User: The target is a peptidylprolyl isomerase from Ascomycota: MGVTKQLISPGNGTDKPKQGDTITMEYTGTLYDANAPDNKGKQFDSSVGRGDFQTKIGVGQVIRGWDEGVLSADGGMTLGEKCRLTITGDYAYGSRGFPGLIPPNATLVFDVQLKGINSKMM

The starting nanobody, numbered sequentially along its chain: QGQLVESGGGLVQPGGSLRLSCADAGDLIKSNVLAWYRQAPGKERELVARIFTFGVTYYADFVKGRFTISRDNAKSTLYLQMNSLKPEDTAMYYCARGHLLEVGEDYWGQGTRVTVSA

Folding the sequences together gives this model.
Amino acid sequence: MGVTKQLISPGNGTDKPKQGDTITMEYTGTLYDANAPDNKGKQFDSSVGRGDFQTKIGVGQVIRGWDEGVLSADGGMTLGEKCRLTITGDYAYGSRGFPGLIPPNATLVFDVQLKGINSKMM
Amino acid sequence: QGQLVESGGGLVQPGGSLRLSCADAGDLIKSNVLAWYRQAPGKERELVARIFTFGVTYYADFVKGRFTISRDNAKSTLYLQMNSLKPEDTAMYYCARGHLLEVGEDYWGQGTRVTVSA
């Protein structure tokens, strides 16, 4: 499978991150739950209240579902965009999971907002 | 330099206690995975304990309730309380910070030595 994207709120439609850019992202991560609203089960992580997360994108510094979800899914995110990324285990933490927090082969749901591309902020 | 600085190591007798500290001149609040690792001479580095931003903890099996990891976000400091120390706990102890989403190596300190001997 991989990553699928559902638009929550459009961005500016013009400014897209490129491979190697530093993005600034707000996110909330939950385990996938088919029976929960928006498939959002137990929350395992969030940047809300802790400062936004910065990373290079498209270079394997983050889980594959983020690289592809940000850069490619549905034509890529634009600055200010909020979306929901559903990421299968093989594009996330795989058969190892993350002991103590994420089970093996877990599908994850990330609600994200692209708040910055390099020095350009929303 | 935003380096992690470990302290609190030393020589202690079996059954004794030590409290390790890890200070970060940077911003620990943005690191959602904090950990202690150790490396004995001639051995691979191994995980001792992890703490996540929401207080979830994880301990290696050999800890068996003897160690407690904790964090103080206001002081940007990670702790490891080590009780009932055994000679097998002799090692360099390293703190590490990272992010759950990031692939690859965590950011590491220089380590603090713990020696447990009679």

All structures and binding effects here are computed by a model, not measured.

The first round pairs the binder replacements N32→P and L100→I. N32 in CDR1 hydrogen-bonds to target Y27 and D45, while L100 in CDR3 nestles among target F44, D45, Y93, F98, L101 and I102. Should I worry about wrecking binding?

Expert: Yes, binding is predicted to worsen greatly, so the start remains the parent sequence. No reliable pose emerges. Proline may sacrifice hydrogen bonding and isoleucine may fit poorly, but their effects cannot be separated.

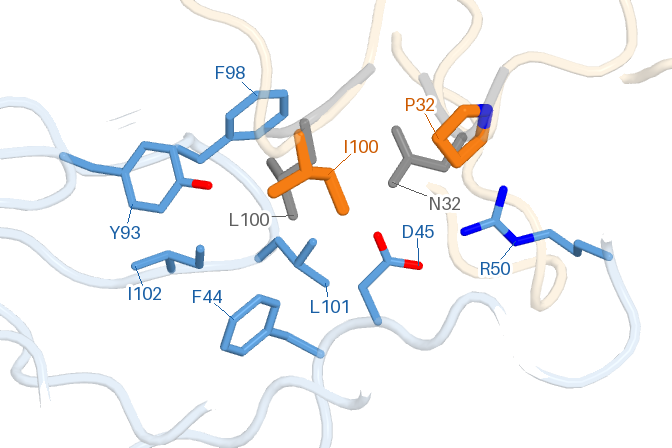
N32→P and L100→I near target F44, D45, Y93 and F98, with old side chains gray, new ones orange and target residues blue. The close-ups each come from a single predicted structure, whose polar contacts are dashed; some don't hold up in repeat predictions, and the text doesn't count them.

User: Binder F54 in CDR2 rests against target F44 and D45. Should I prioritize F54→L?

Expert: There is no particular reason to, as predicted binding is about unchanged. Leucine keeps target F44 but loses D45, and binder L100 loses target I102. An aromatic ring seems dispensable here. The parent sequence stays.

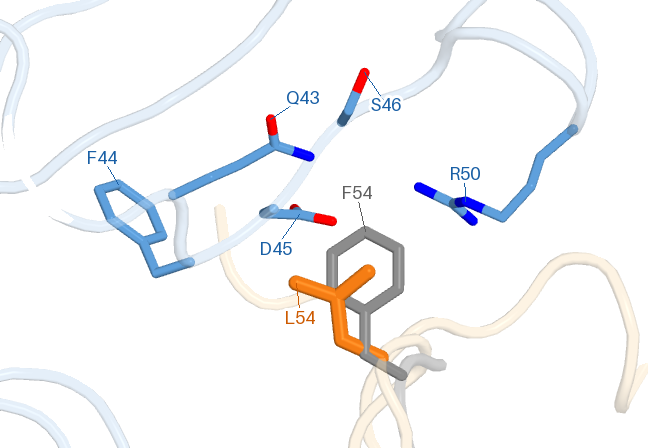
F54→L beside target Q43, F44 and D45.

User: Binder I29 in CDR1 leans on target R50. Is the I29→F variant stronger or weaker than the parent sequence?

Expert: Neither, it is predicted to be about on par and is not kept. F29 hydrogen-bonds to target R50 through its backbone, and binder F54 reaches target L101. This may be an even exchange of contacts.

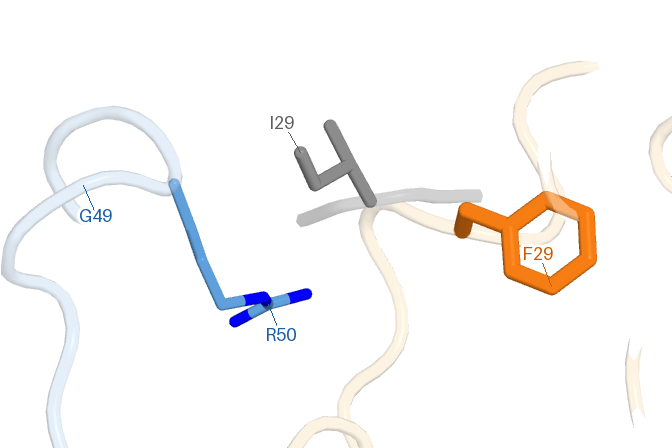
I29→F beside target G49 and R50.

User: Binder L101 in CDR3 sits among target Y27, F53, I63, W66 and F110, with a backbone-to-backbone hydrogen bond to I63. Is the L101→V variant a stronger binder?

Expert: No, it is predicted to be weaker, so leucine stays. Valine keeps the backbone bond and touches target V62, but loses packing against I63 and F110. Binder L100 also loses packing against target F44 and Y93, as does binder T53 against target R50. The shorter side chain probably fills this aromatic pocket less well.

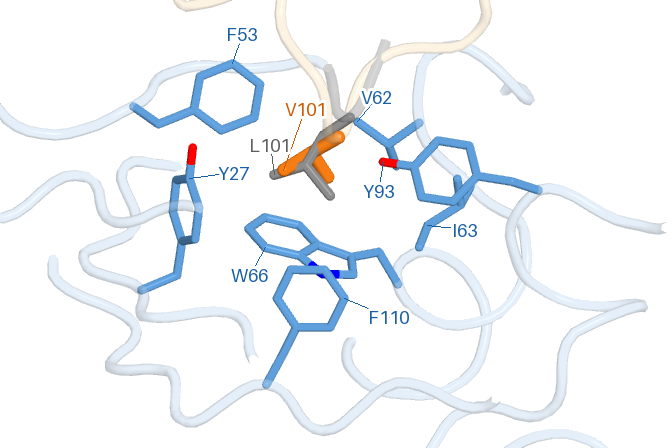
L101→V among target Y27, F53, I63, W66 and F110.

User: Binder L28 in CDR1 has no lasting target contact, while F54 lies against target F44 and D45. Rate L28→K with F54→S as positive, negative or null for affinity.

Expert: Positive, by the prediction, and this becomes the parent sequence. K28 has no lasting contact either, and S54 only grazes target R50. Binder T53 gains hydrogen bonds to target D45 and R50, and binder F52 reaches target G100. Meanwhile, binder N32 loses its bond to target D45, and binder L100 loses target I102. CDR2 may settle more favorably, but this round alone credits neither replacement.

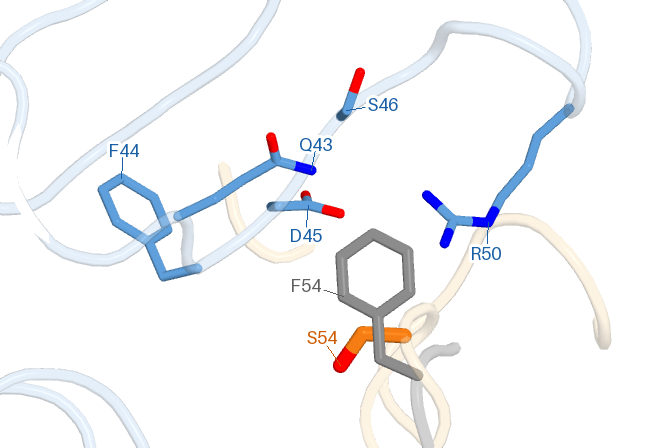
F54→S near target F44, D45 and R50.

User: Binder S54 now just brushes target R50. I'm worried S54→L might wreck binding. Should I be?

Expert: No, it is expected to enhance binding, and it is carried forward. Leucine lies against target Q43, F44 and D45, which probably outweighs a lost hydrogen bond between binder T53 and target R50. This design differs from the earlier, neutral F54→L variant only by L28→K, suggesting that the lysine helps in a way the contacts don't show.

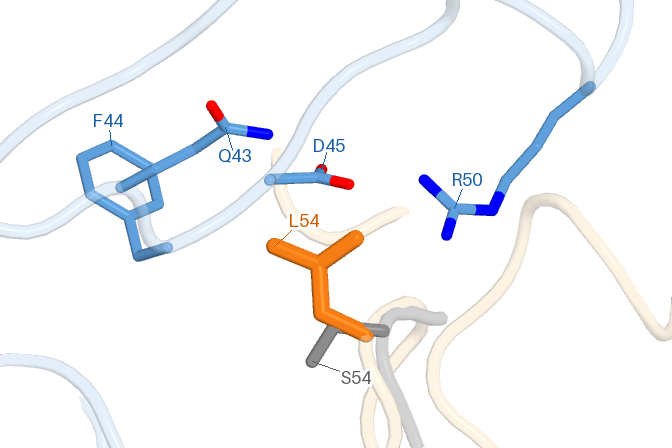
S54→L beside target Q43, F44, D45 and R50.

User: In this parent sequence, binder I29 has no persistent target contact. Should I prioritize I29→F here?

Expert: Yes, predicted binding rises, and F29 joins the parent sequence. It makes no persistent contact either, and binder V33 loses target F98, so the contacts don't explain the gain. The same replacement is neutral in the starting design, so its value appears to depend on the surrounding sequence.

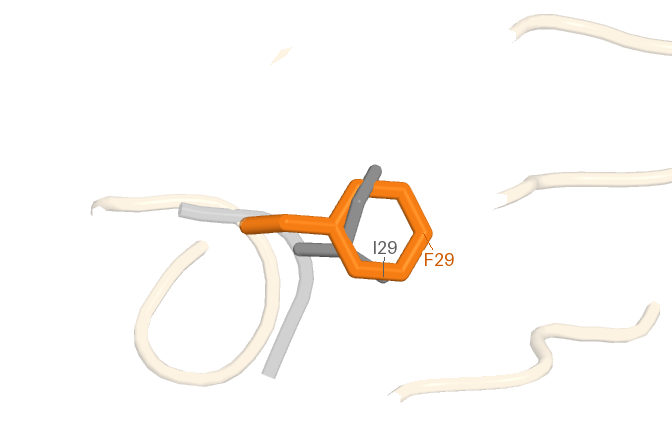
I29→F, with no target residue close enough to draw.

User: Binder D106 in CDR3 makes no stable contact with the target. Is the D106→M variant stronger or weaker than the parent sequence?

Expert: Neither, it is modelled as roughly equal, and D106 stays. Methionine also finds no stable partner, which probably explains why removing the charge matters little.

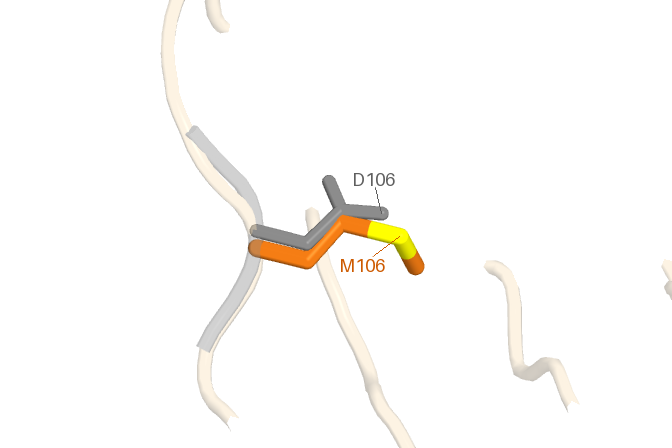
D106→M, with no target residue near enough to show.

User: Binder F52 in CDR2 lies against the target loop at F98, G100 and L101. Does F52→H make a stronger binder?

Expert: No, the prediction is a weaker one, so F52 stays. Histidine hydrogen-bonds to the backbone of target F44 and touches target D45 and L101, but leaves F98 and G100. Binder V33 regains target F98, while binder L54 loses target Q43 and D45. The polar bond seems a poor substitute for phenylalanine's fit against a nonpolar loop.

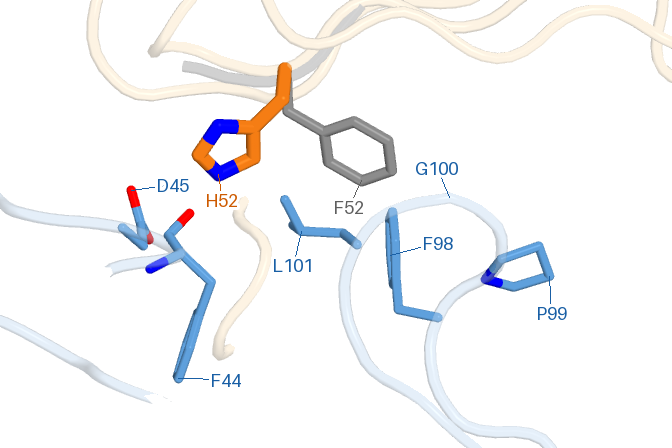
F52→H among target F44, D45, F98, G100 and L101.

User: Binder L54 contacts target Q43, F44 and D45. Is L54→A positive, negative or null for affinity?

Expert: Most likely negative, as computed, so leucine is retained. Alanine only skims target R50, and binder V56 loses target L101. Like serine, it is probably too short to cover the patch around target F44.

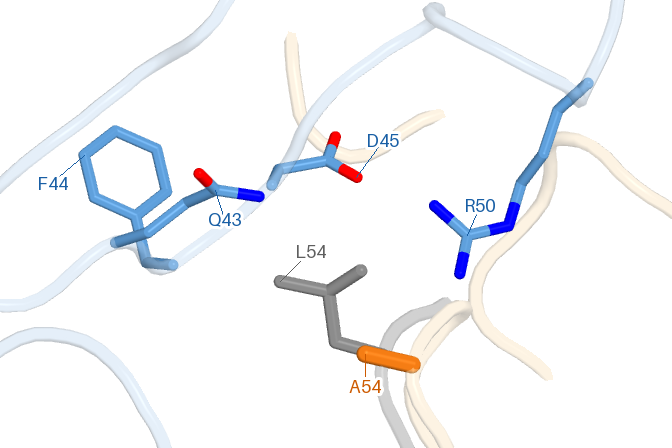
L54→A near target Q43, F44, D45 and R50.

User: Binder E105 in CDR3 has no consistent target partner. Should I worry that E105→K might ruin binding?

Expert: No, it seems to leave predicted binding alone, and it is not adopted. Lysine has no consistent partner either, so the charge here probably matters little.

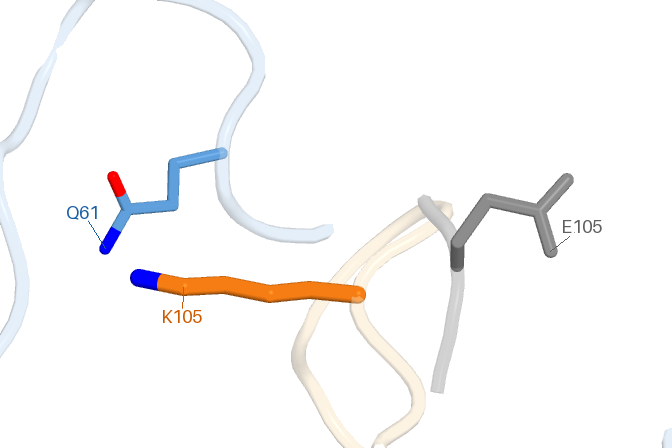
E105→K with target Q61.

User: Binder T53 in CDR2 hydrogen-bonds to target D45 and rests against target R50, which its backbone also bonds to. Should I prioritize T53→D?

Expert: No, deprioritize it and keep threonine, because predicted binding falls sharply. Aspartate forms a salt bridge with target R50 but loses threonine's hydrogen bonds. Binder L54 loses target Q43 and D45, and binder V56 loses target L101, although binder N32 and V33 regain target D45 and F98, respectively. A negative charge beside target D45 may unsettle CDR2, costing more than the salt bridge returns.

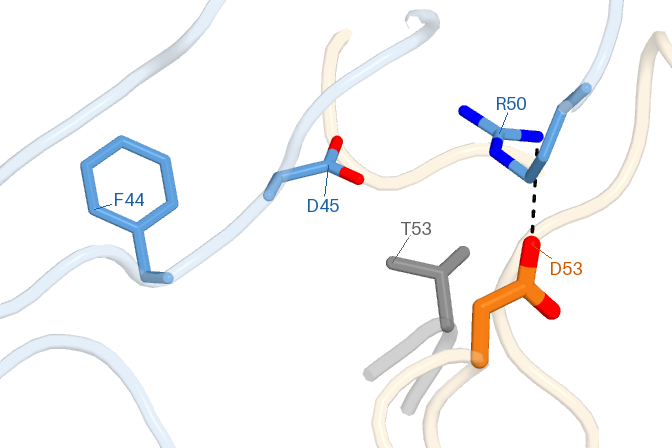
T53→D beside target F44, D45 and R50.

User: Binder V103 in CDR3 touches target Q61 and V62, and its backbone pairs with that of Q61. Is the V103→Y variant stronger or weaker than the parent sequence?

Expert: Neither, predicted binding is comparable, and valine stays. Tyrosine gives up the backbone bond and lies against target V62, I63 and Y93. New hydrogen bonds link binder E102 to target T55 and Q61, and binder R50 to the backbone of target P99. Gains and losses plausibly cancel.

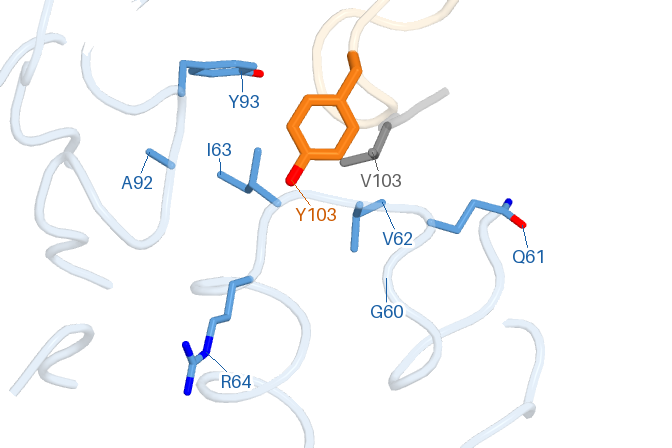
V103→Y among target Q61, V62, I63 and Y93.

User: This round combines H99→Y and L101→V in CDR3. Binder H99 hydrogen-bonds to target Y27 and touches Y27 and F53, while binder L101 fills the aromatic pocket. Is this variant a stronger binder?

Expert: No, it is predicted to be far weaker and is set aside. Y99 keeps only target F53. V101 loses packing against target I63, and binder L100 against target Y93, while binder S31 gains a bond to the backbone of target R50. Losing the Y27 bond may compound the cost of valine seen earlier, but each replacement's share is unclear.

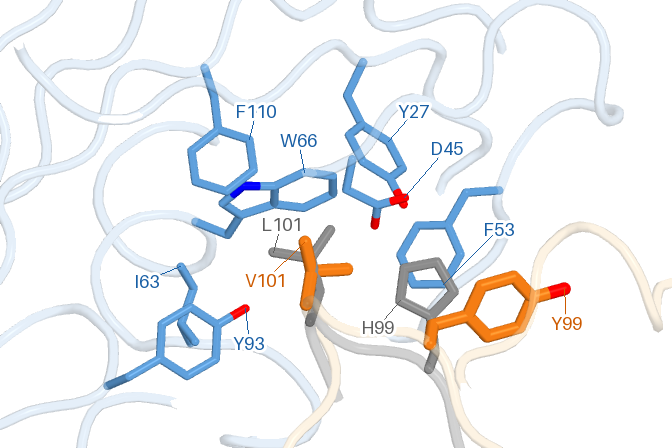
H99→Y and L101→V among target Y27, F53, I63 and W66.

User: Binder S31 in CDR1 makes only glancing contact with target R50. How do you rate S31→Y for affinity: positive, negative or null?

Expert: Strongly negative in the prediction, so serine remains. Tyrosine touches target R50 and G51 and hydrogen-bonds to the R50 backbone, while the backbone of binder K30 also bonds to that arginine. These added contacts don't explain the drop, though the bulky ring may be hard to accommodate.

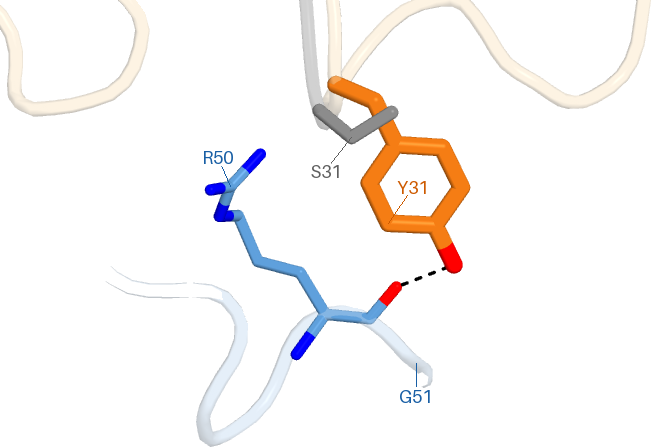
S31→Y beside target R50 and G51.

User: Binder L100 contacts target F44, D45, Y93, F98 and L101, and its backbone hydrogen-bonds to Y93. I'm worried L100→V might damage binding. Should I be?

Expert: Yes, binding is predicted to worsen, and the parent sequence stands. Valine keeps the backbone bond but loses packing against target F44, Y93 and L101, while binder V33 regains target F98. Valine branches close to the backbone, as does the isoleucine in the first round's pair, so leucine's shape may matter along with its reach.

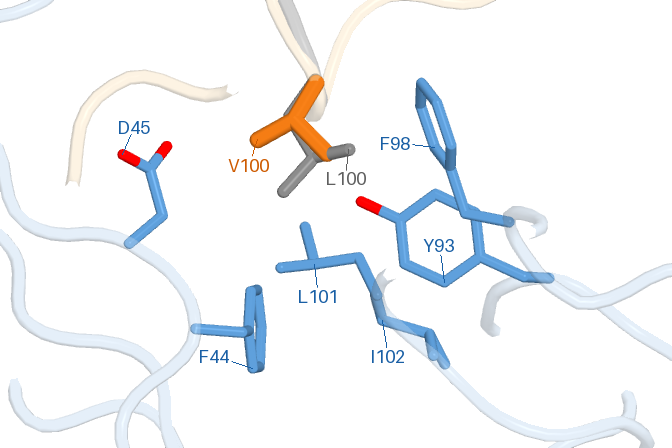
L100→V among target F44, D45, Y93, F98 and L101.

User: Binder H99 sits against target Y27 and F53, hydrogen-bonding to Y27. Should I prioritize H99→I when choosing which binders to make?

Expert: No, predicted binding drops steeply, so histidine stays. Isoleucine keeps target F53 but loses Y27. Binder E102 shifts from target F53 to Q61, and binder F52 loses target G100. Both tyrosine and isoleucine forfeit the Y27 bond, suggesting that this spot suits histidine's compact, polar ring.

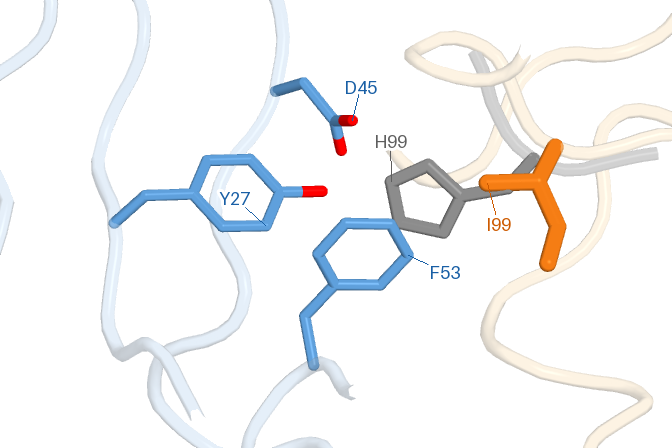
H99→I beside target Y27, D45 and F53.

User: Which design is best overall, and what does this target want from a binder?

Expert: The best carries L28→K, I29→F and F54→L. It has a confidently modelled interface and is predicted to bind far better than the start: QGQLVESGGGLVQPGGSLRLSCADAGDKFKSNVLAWYRQAPGKERELVARIFTLGVTYYADFVKGRFTISRDNAKSTLYLQMNSLKPEDTAMYYCARGHLLEVGEDYWGQGTRVTVSA

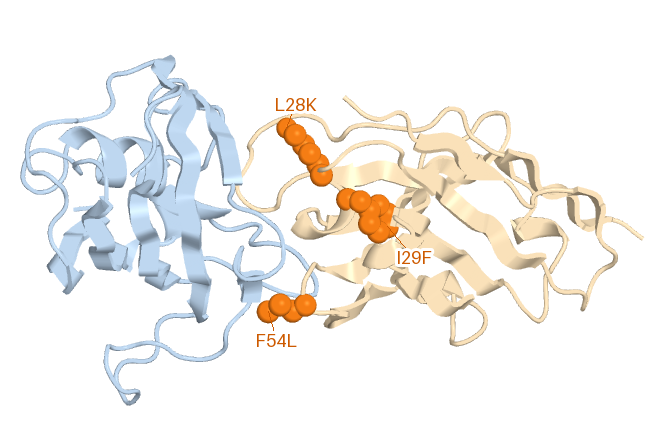
The whole final complex, with the target pale blue, the binder pale orange and side chains that differ from the start as orange spheres.

The predictions favor a CDR3 with H99 bonding to target Y27 and leucines at binder positions 100 and 101 filling the aromatic site. In CDR2, they favor nonpolar F52 against the target's F98 loop, uncharged T53 bonding to target D45, and a side chain at 54 long enough to reach target F44, such as leucine. Binder K28 and F29 are favored together, though neither makes a lasting contact.

Binder positions 103, 105 and 106 tolerate the replacements tried. The predictions argue against shortening the interface leucines, giving up H99, or placing histidine at 52, aspartate at 53 or tyrosine at 31, even when a new hydrogen bond or salt bridge appears.